A threonine on a helical face marks this site on the hemerythrin-like domain-containing protein of Methylocaldum marinum. It offers a binder both a hydroxyl for hydrogen bonding and a methyl group for packing.

The target sequence: MEPIMNTLDQPPGSLAGATQIFQQYAPKFRRPDGQSLREAARAKGRRAQEIDDELERIASQRTSRAGTWEDAPPSELIAHILERFHQRHRQQLPELIRLARKVEQVHGEHPASPRGLADSLDSLRQELENHMQAEEQVLFPLMARGEGTSARTLILVMRMEDRHHGEALERLNELTGGLTLPPAACNTWRALYLGLAALCVDLMEHVYLEDKVLFQTATPIQKTEASHG

The starting design, an 84-residue minibinder: DEEEPEMEAVDAFLKFLVKRFKNNGPTKEDAEERLELLVEAYSISNLPSDHDEFIKVLRKEFKKLMKKASKKKGGDDFDFDFDD

Computed backbone of the complex, before any changes:
Amino acid sequence: MEPIMNTLDQPPGSLAGATQIFQQYAPKFRRPDGQSLREAARAKGRRAQEIDDELERIASQRTSRAGTWEDAPPSELIAHILERFHQRHRQQLPELIRLARKVEQVHGEHPASPRGLADSLDSLRQELENHMQAEEQVLFPLMARGEGTSARTLILVMRMEDRHHGEALERLNELTGGLTLPPAACNTWRALYLGLAALCVDLMEHVYLEDKVLFQTATPIQKTEASHG
Amino acid sequence: DEEEPEMEAVDAFLKFLVKRFKNNGPTKEDAEERLELLVEAYSISNLPSDHDEFIKVLRKEFKKLMKKASKKKGGDDFDFDFDD
Repeated sequence: MEPIMNTLDQPPGSLAGATQIFQQYAPKFRRPDGQSLREAARAKGRRAQEIDDELERIASQRTSRAGTWEDAPPSELIAHILERFHQRHRQQLPELIRLARKVEQVHGEHPASPRGLADSLDSLRQELENHMQAEEQVLFPLMARGEGTSARTLILVMRMEDRHHGEALERLNELTGGLTLPPAACNTWRALYLGLAALCVDLMEHVYLEDKVLFQTATPIQKTEASHG
Repeated sequence: DEEEPEMEAVDAFLKFLVKRFKNNGPTKEDAEERLELLVEAYSISNLPSDHDEFIKVLRKEFKKLMKKASKKKGGDDFDFDFDD
């Protein structure tokens, strides 16, 4: 039994949520006629309904906690980011890369095969690790001490890198046809796309908390152009 | 408004890039790309009149440290004679 299958025994609880968030940040994922994902899942059959219902329940649990970080001290938000996202991404990506290589190897001639996905994921893994190490070793210690205004340049570097991570998610969306499984996809292929949905949701939430909550605490006062005269 | 604390943060990031490369982290090309992001971010964050000289010093120091790290990649041996 593969390690990623054991990890996915946790409810793959954000597949519908991941698809919804994926559609928010990757517009060509959106349905053309505006139908809700719930209606589309029901139209595709009983299996999609059960998955959608499970993921919506889990997404509701996550939404109830989203507002607690805006008033939290930076050190508490940093600890949350390290445990919830940095640690988790390090666990997620090696297994997804292995699954992607298996799918590409076994199904390489299939028209829907996500050719190049494993290499794209490995590039993302390396970029994300470099990003997280810089935060862990340089930026976050400064911010935890209240020295975020001394780190404006580094924060901008981190924001520029987050843009690159967004572009990587767009590429994953293109390679997978929007995480669309062919009708007879094997269990490895299904596990891969469920795990990718979870990764995308996690990374988008990770980037949001850093950019819109944490890094905002480090830019409290801007110098005006007049003060530079 | 003092530039010294931000310059210390920039220097710490530079040394972090070199340390990651030395410890078999990112490739030399990856470290160079991140240096260019740092240079771009610094240029946006600061007035142009004096930071061009700092950027030249930063690039020169990065190249020096990377060359030294390439010779010692994979080891922690430190030769202190260079501080003379």

Every structure and binding outcome here comes from computation, with no experimental measurement behind it.

That threonine, Thr153, meets the binder's Glu6, Val10 and Tyr42. The binder's first helix also lays Phe13 and Phe16 around target Ala134, while its second runs along target Leu156, Val157, Met160 and Glu161. Each variant is made from the parent, meaning the best design so far.

## Variant 1: L37F/L47F

Binder Leu37, in helix 2, rests against target Met160 and Glu161, while loop residue Leu47 has no steady partner. With phenylalanine at both positions, the variant is expected to be a much weaker binder. No reliable bound arrangement emerges. A ring may be too bulky at position 37, though the two substitutions cannot be separated.

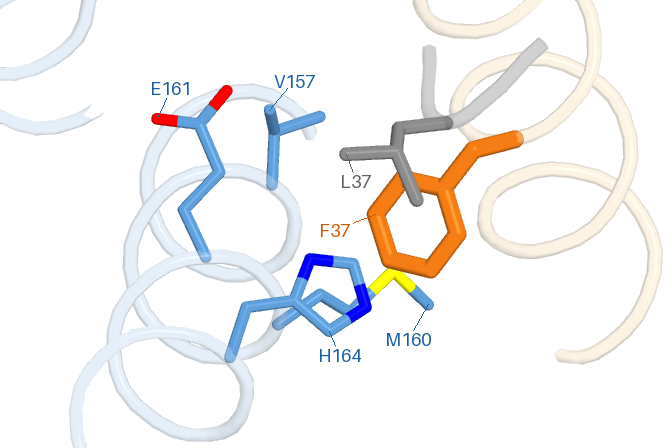
L37F laid onto the parent's pose, with the old side chain gray, the new one orange, and target Val157, Met160, Glu161 and His164 blue. These views use one predicted model apiece and draw its polar contacts as dashes; the description keeps to bonds found in a majority of the models.

## Variant 2: S45K/L47H

Ser45, in the binder's second helix, grazes target Thr153 and Leu156, and Leu47 makes no lasting contact. A far weaker binder is expected from this pair, and the complex becomes uncertain. Lysine might be unwelcome near target Arg152, but the histidine could also be responsible.

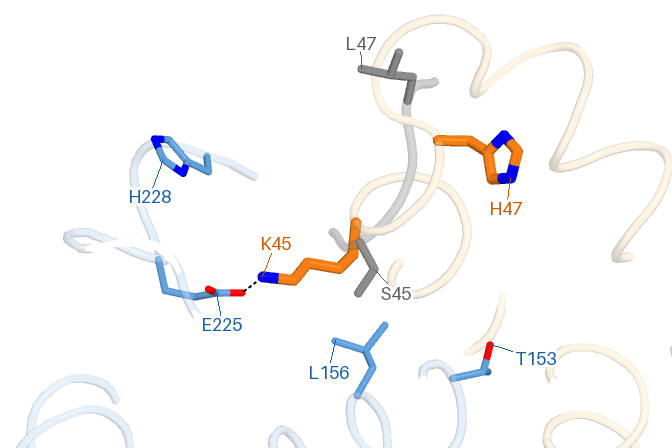
S45K and L47H, with target Thr153, Leu156, Glu225 and His228.

## Variant 3: D30S

Binder Asp30 sits in helix 2 without consistently touching the target. Serine here is expected to make a much weaker binder, one that cannot be placed with confidence. The contacts do not explain why.

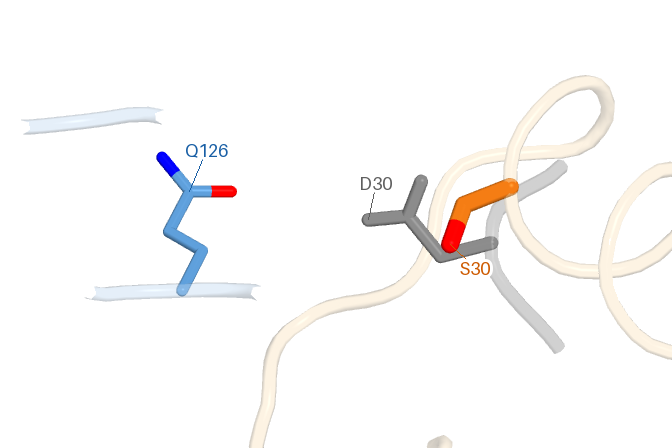
D30S overlaid on the parent's pose, near target Gln126.

## Variant 4: Y42T

On binder helix 2, Tyr42 leans against target Thr153. The threonine variant is expected to be a far weaker binder. It has no dependable pose, perhaps because a short, branched side chain cannot fill the ring's space and suits a helix less well.

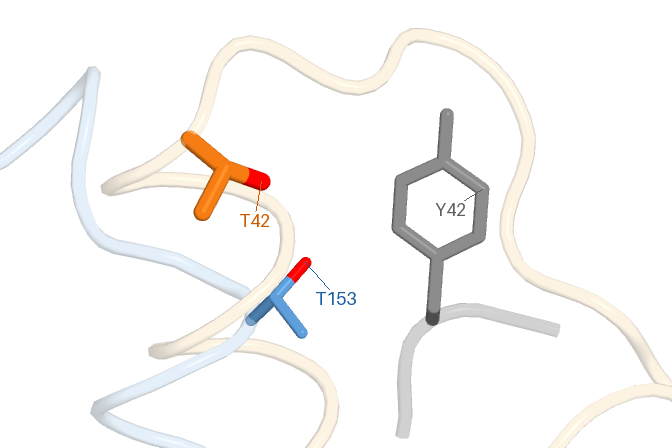
Y42T set on the parent's pose, beside target Thr153.

## Variant 5: P5M

Pro5, early in binder helix 1, only brushes target Ser150. With methionine, the expectation is a much weaker binder. Its placement is unresolved, and so slight an original contact offers little explanation.

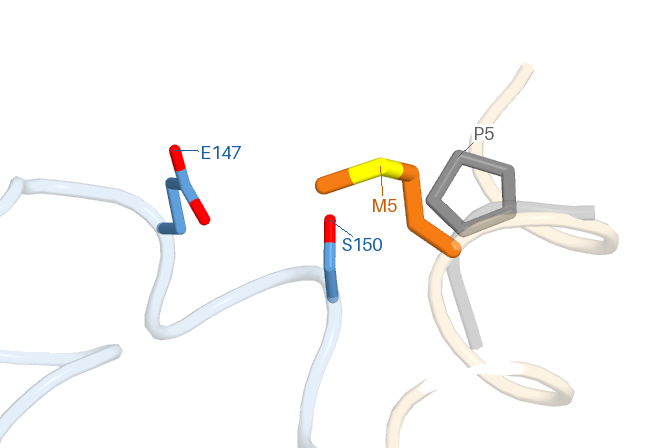
P5M, with target Glu147 and Ser150.

## Variant 6: P26M

Pro26 lies in the loop between the binder's first two helices, against target Asn130. This variant is expected to be a stronger binder, and it becomes the parent. Met26 keeps the Asn130 contact, and binder Ala9 now meets target Leu154. Replacing a rigid proline may let the loop relax and the helices settle differently.

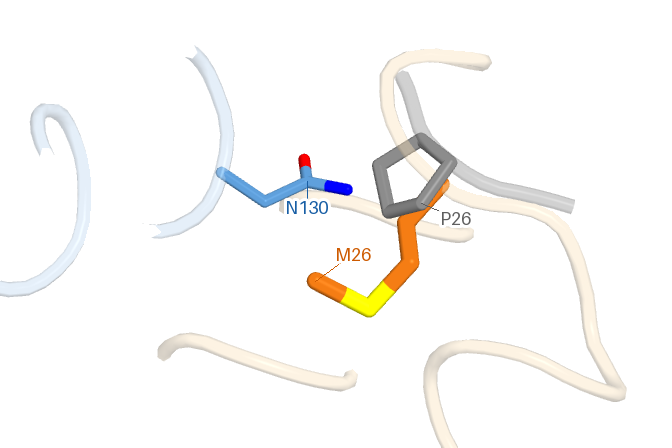
P26M next to target Asn130.

## Variant 7: D30Q/L37M

In the new parent, Asp30 skims target Asn130, and Leu37 contacts target Met160 and Glu161. Predicted binding is about the same after both substitutions, so the parent stays. Gln30 lightly touches target Gln126, and Met37 retains Met160. The backbone of binder Gly25 gains a hydrogen bond to Asn130 while the Ala9 contact disappears, possibly an even trade.

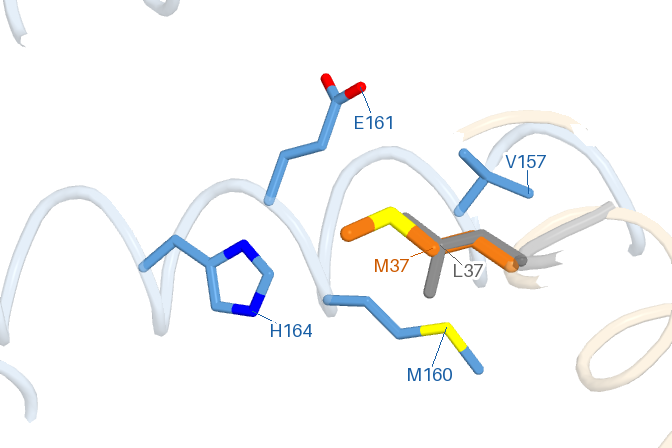
L37M among target Val157, Met160, Glu161 and His164.

## Variant 8: E33R

Binder Glu33, in helix 2, has no regular target partner. Reversing its charge is expected to give neither a stronger nor a weaker binder, and the substitution is not kept. Arg33 and binder Arg34 both form salt bridges with target Glu127. However, binder Asp30 now lies near that same negative charge, and repulsion may cancel the benefit.

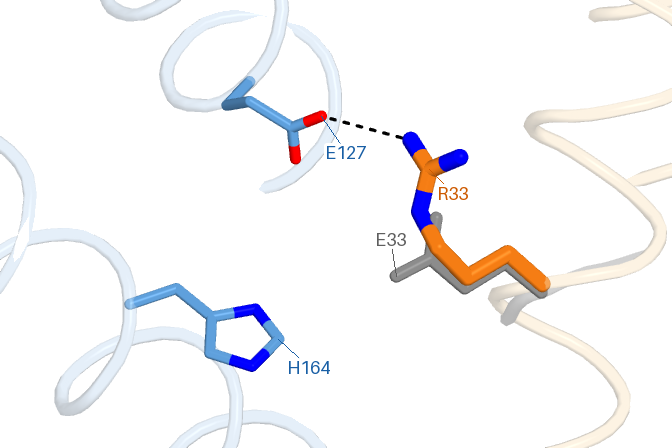
E33R, with target Glu127 and His164.

## Variant 9: R34Q/S45M

Arg34, in binder helix 2, touches target Asn130 and forms a salt bridge with Glu161. Binder Ser45 just reaches target Arg152, Thr153 and Leu156. The variant is expected to bind about as well as the parent, which remains in place. Gln34 hydrogen-bonds to Glu161 and Met45 packs against Arg152 and Leu156, but binder Val10 leaves Thr153. Glutamine may partly stand in for arginine, or the added packing may mask a loss.

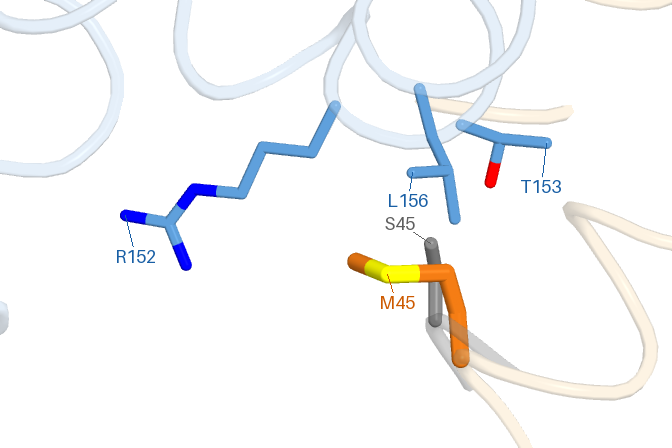
S45M beside target Arg152, Thr153 and Leu156.

## Variant 10: P5K/E6Q

In binder helix 1, Pro5 grazes target Ser150, and Glu6 hydrogen-bonds to the backbone and side chain of Thr153. A stronger binder is expected, and both substitutions join P26M in the parent. Lys5 still hardly meets Ser150. Gln6 hydrogen-bonds to target Thr153 and Arg152 and lies against the arginine, which also gains a hydrogen bond from binder Asn46. The Ala9 contact is lost. The new polar network is a plausible cause, although neither substitution is tested alone.

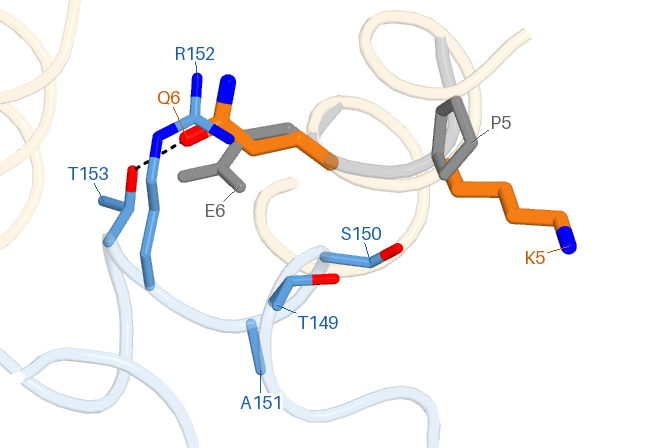
P5K and E6Q along target residues Thr149 to Thr153.

## Variant 11: R34M

This parent's Arg34 still pairs with target Glu161. Methionine in its place is expected to yield a far weaker binder, and the modelled complex is unreliable. Unlike arginine or glutamine, methionine cannot donate a hydrogen bond to the carboxylate, which probably matters here.

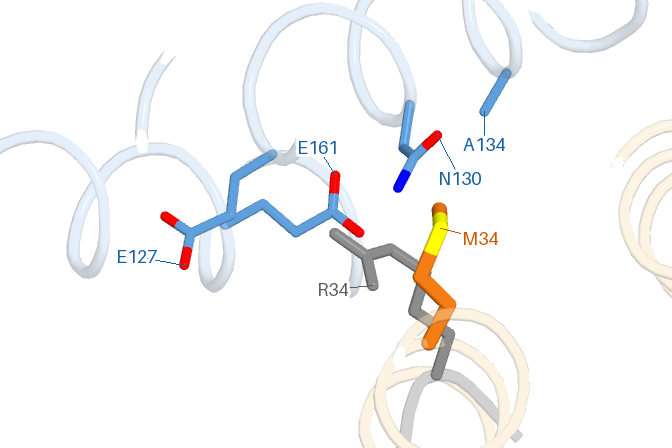
R34M, with target Glu127, Asn130, Ala134 and Glu161.

## Variant 12: L37Y

Binder Leu37 now rests on target Met160 alone. The tyrosine version is expected to be a much weaker binder, with no convincing pose. Together with the phenylalanine and methionine variants, this suggests room for an aliphatic chain but not a rigid ring.

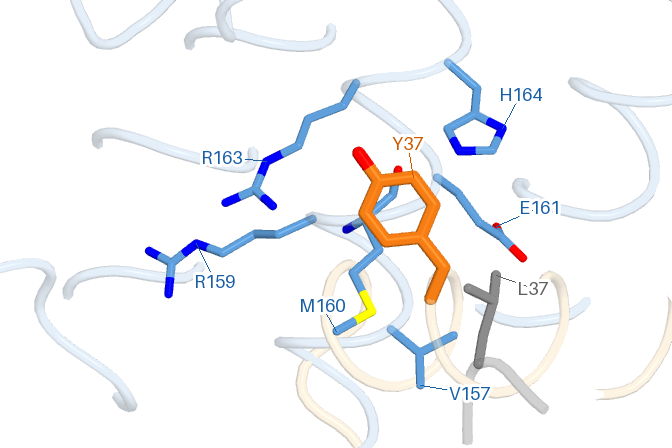
L37Y laid onto the parent's pose, near target Val157, Met160, Glu161 and His164.

## Variant 13: D30S/R34M

Binder Asp30 has no steady contact in this parent, while Arg34 holds target Glu161. Replacing both is expected to produce a much weaker binder. The pose shifts, and neither new side chain engages the target. Binder Phe13 loses target Ala134 and Met158, and binder Ile44 loses Leu156. The salt bridge may help align the wider interface, though each substitution is also damaging alone.

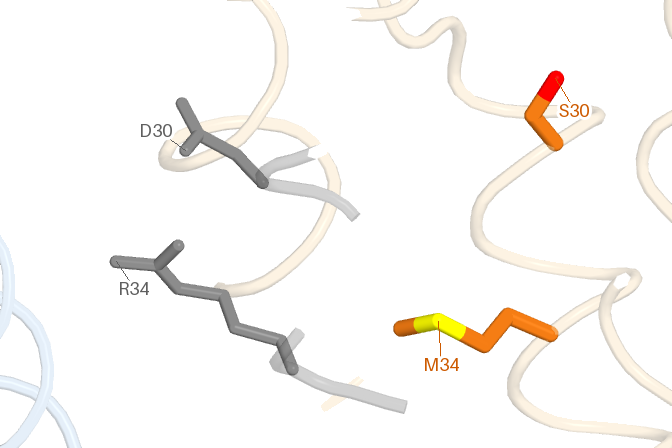
D30S and R34M, with the parent laid onto the new pose and no target residue near enough to draw.

## Variant 14: R20Q/L37Y

Arg20, in binder helix 1, hydrogen-bonds to target Asn130 and lies along Gln133, while Leu37 touches target Met160. This combination is expected to be a far weaker binder, and its position is uncertain. L37Y could account for that by itself, so little can be concluded about Arg20.

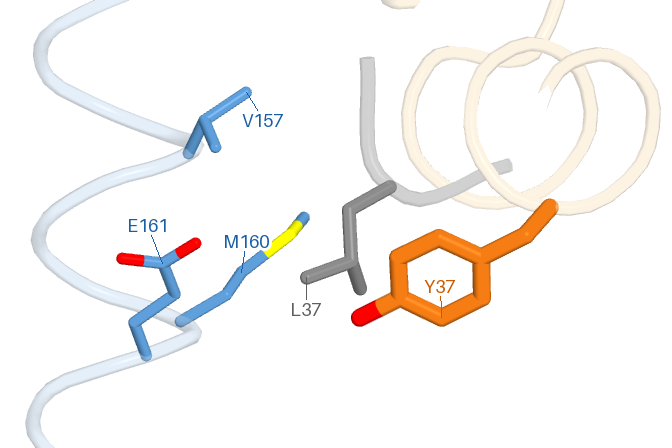
L37Y superimposed on the parent's pose, with target Val157, Met160 and Glu161.

## Variant 15: R34V/E40Q

On binder helix 2, Arg34 pairs with target Glu161 and Glu40 leans on target Met160. The result is expected to be a much weaker binder, lacking a trustworthy pose. Valine, short and nonpolar, probably leaves Glu161 without a partner, but the share due to E40Q is unknown.

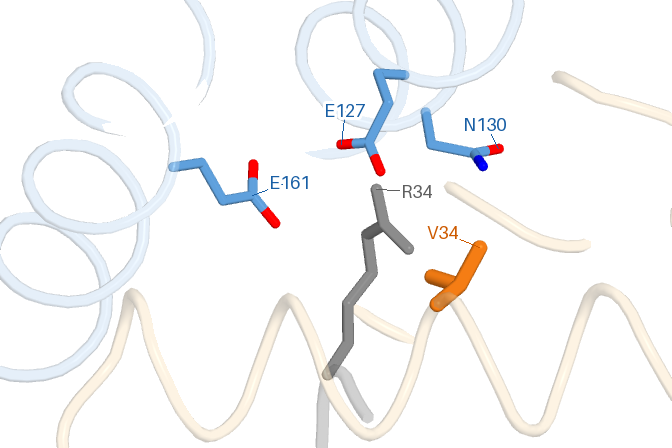
R34V placed on the parent's pose, with target Glu127, Asn130 and Glu161.

## What the predictions favor

The best design carries P5K/E6Q/P26M and is expected to be a stronger binder than the start, with a confidently modelled interface.

Its sequence: DEEEKQMEAVDAFLKFLVKRFKNNGMTKEDAEERLELLVEAYSISNLPSDHDEFIKVLRKEFKKLMKKASKKKGGDDFDFDFDD

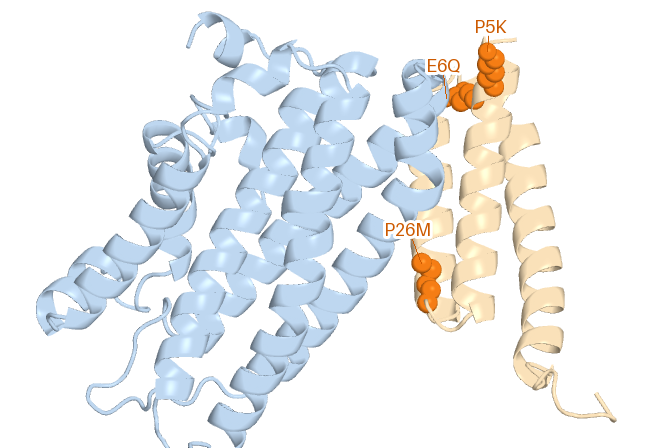
The final complex, with the target pale blue, the binder pale orange and the P5K/E6Q/P26M side chains as orange spheres.

The predictions favor a hydrophobic core with polar edges. Binder Phe13 covers target Ala134, Leu154, Val157 and Met158, and Phe16 covers the patch around target Val138, though neither is varied here. Binder Val10, Ala41 and Tyr42 surround Thr153, while Leu37, Leu38 and Ile44 meet target Met160, Val157 and Leu156, respectively.

At the edges, the favored binder has Gln6, introduced with Lys5, bonding to target Arg152 and Thr153, and Met26 and Arg20 against target Asn130. Position 34 appears to need a hydrogen-bond donor for target Glu161, either arginine or possibly glutamine.

The predictions argue against nonpolar residues at binder position 34, aromatic rings at 37 and shrinking Tyr42 to threonine. They also disfavor D30S and P5M, so a position with little target contact is not necessarily free to change.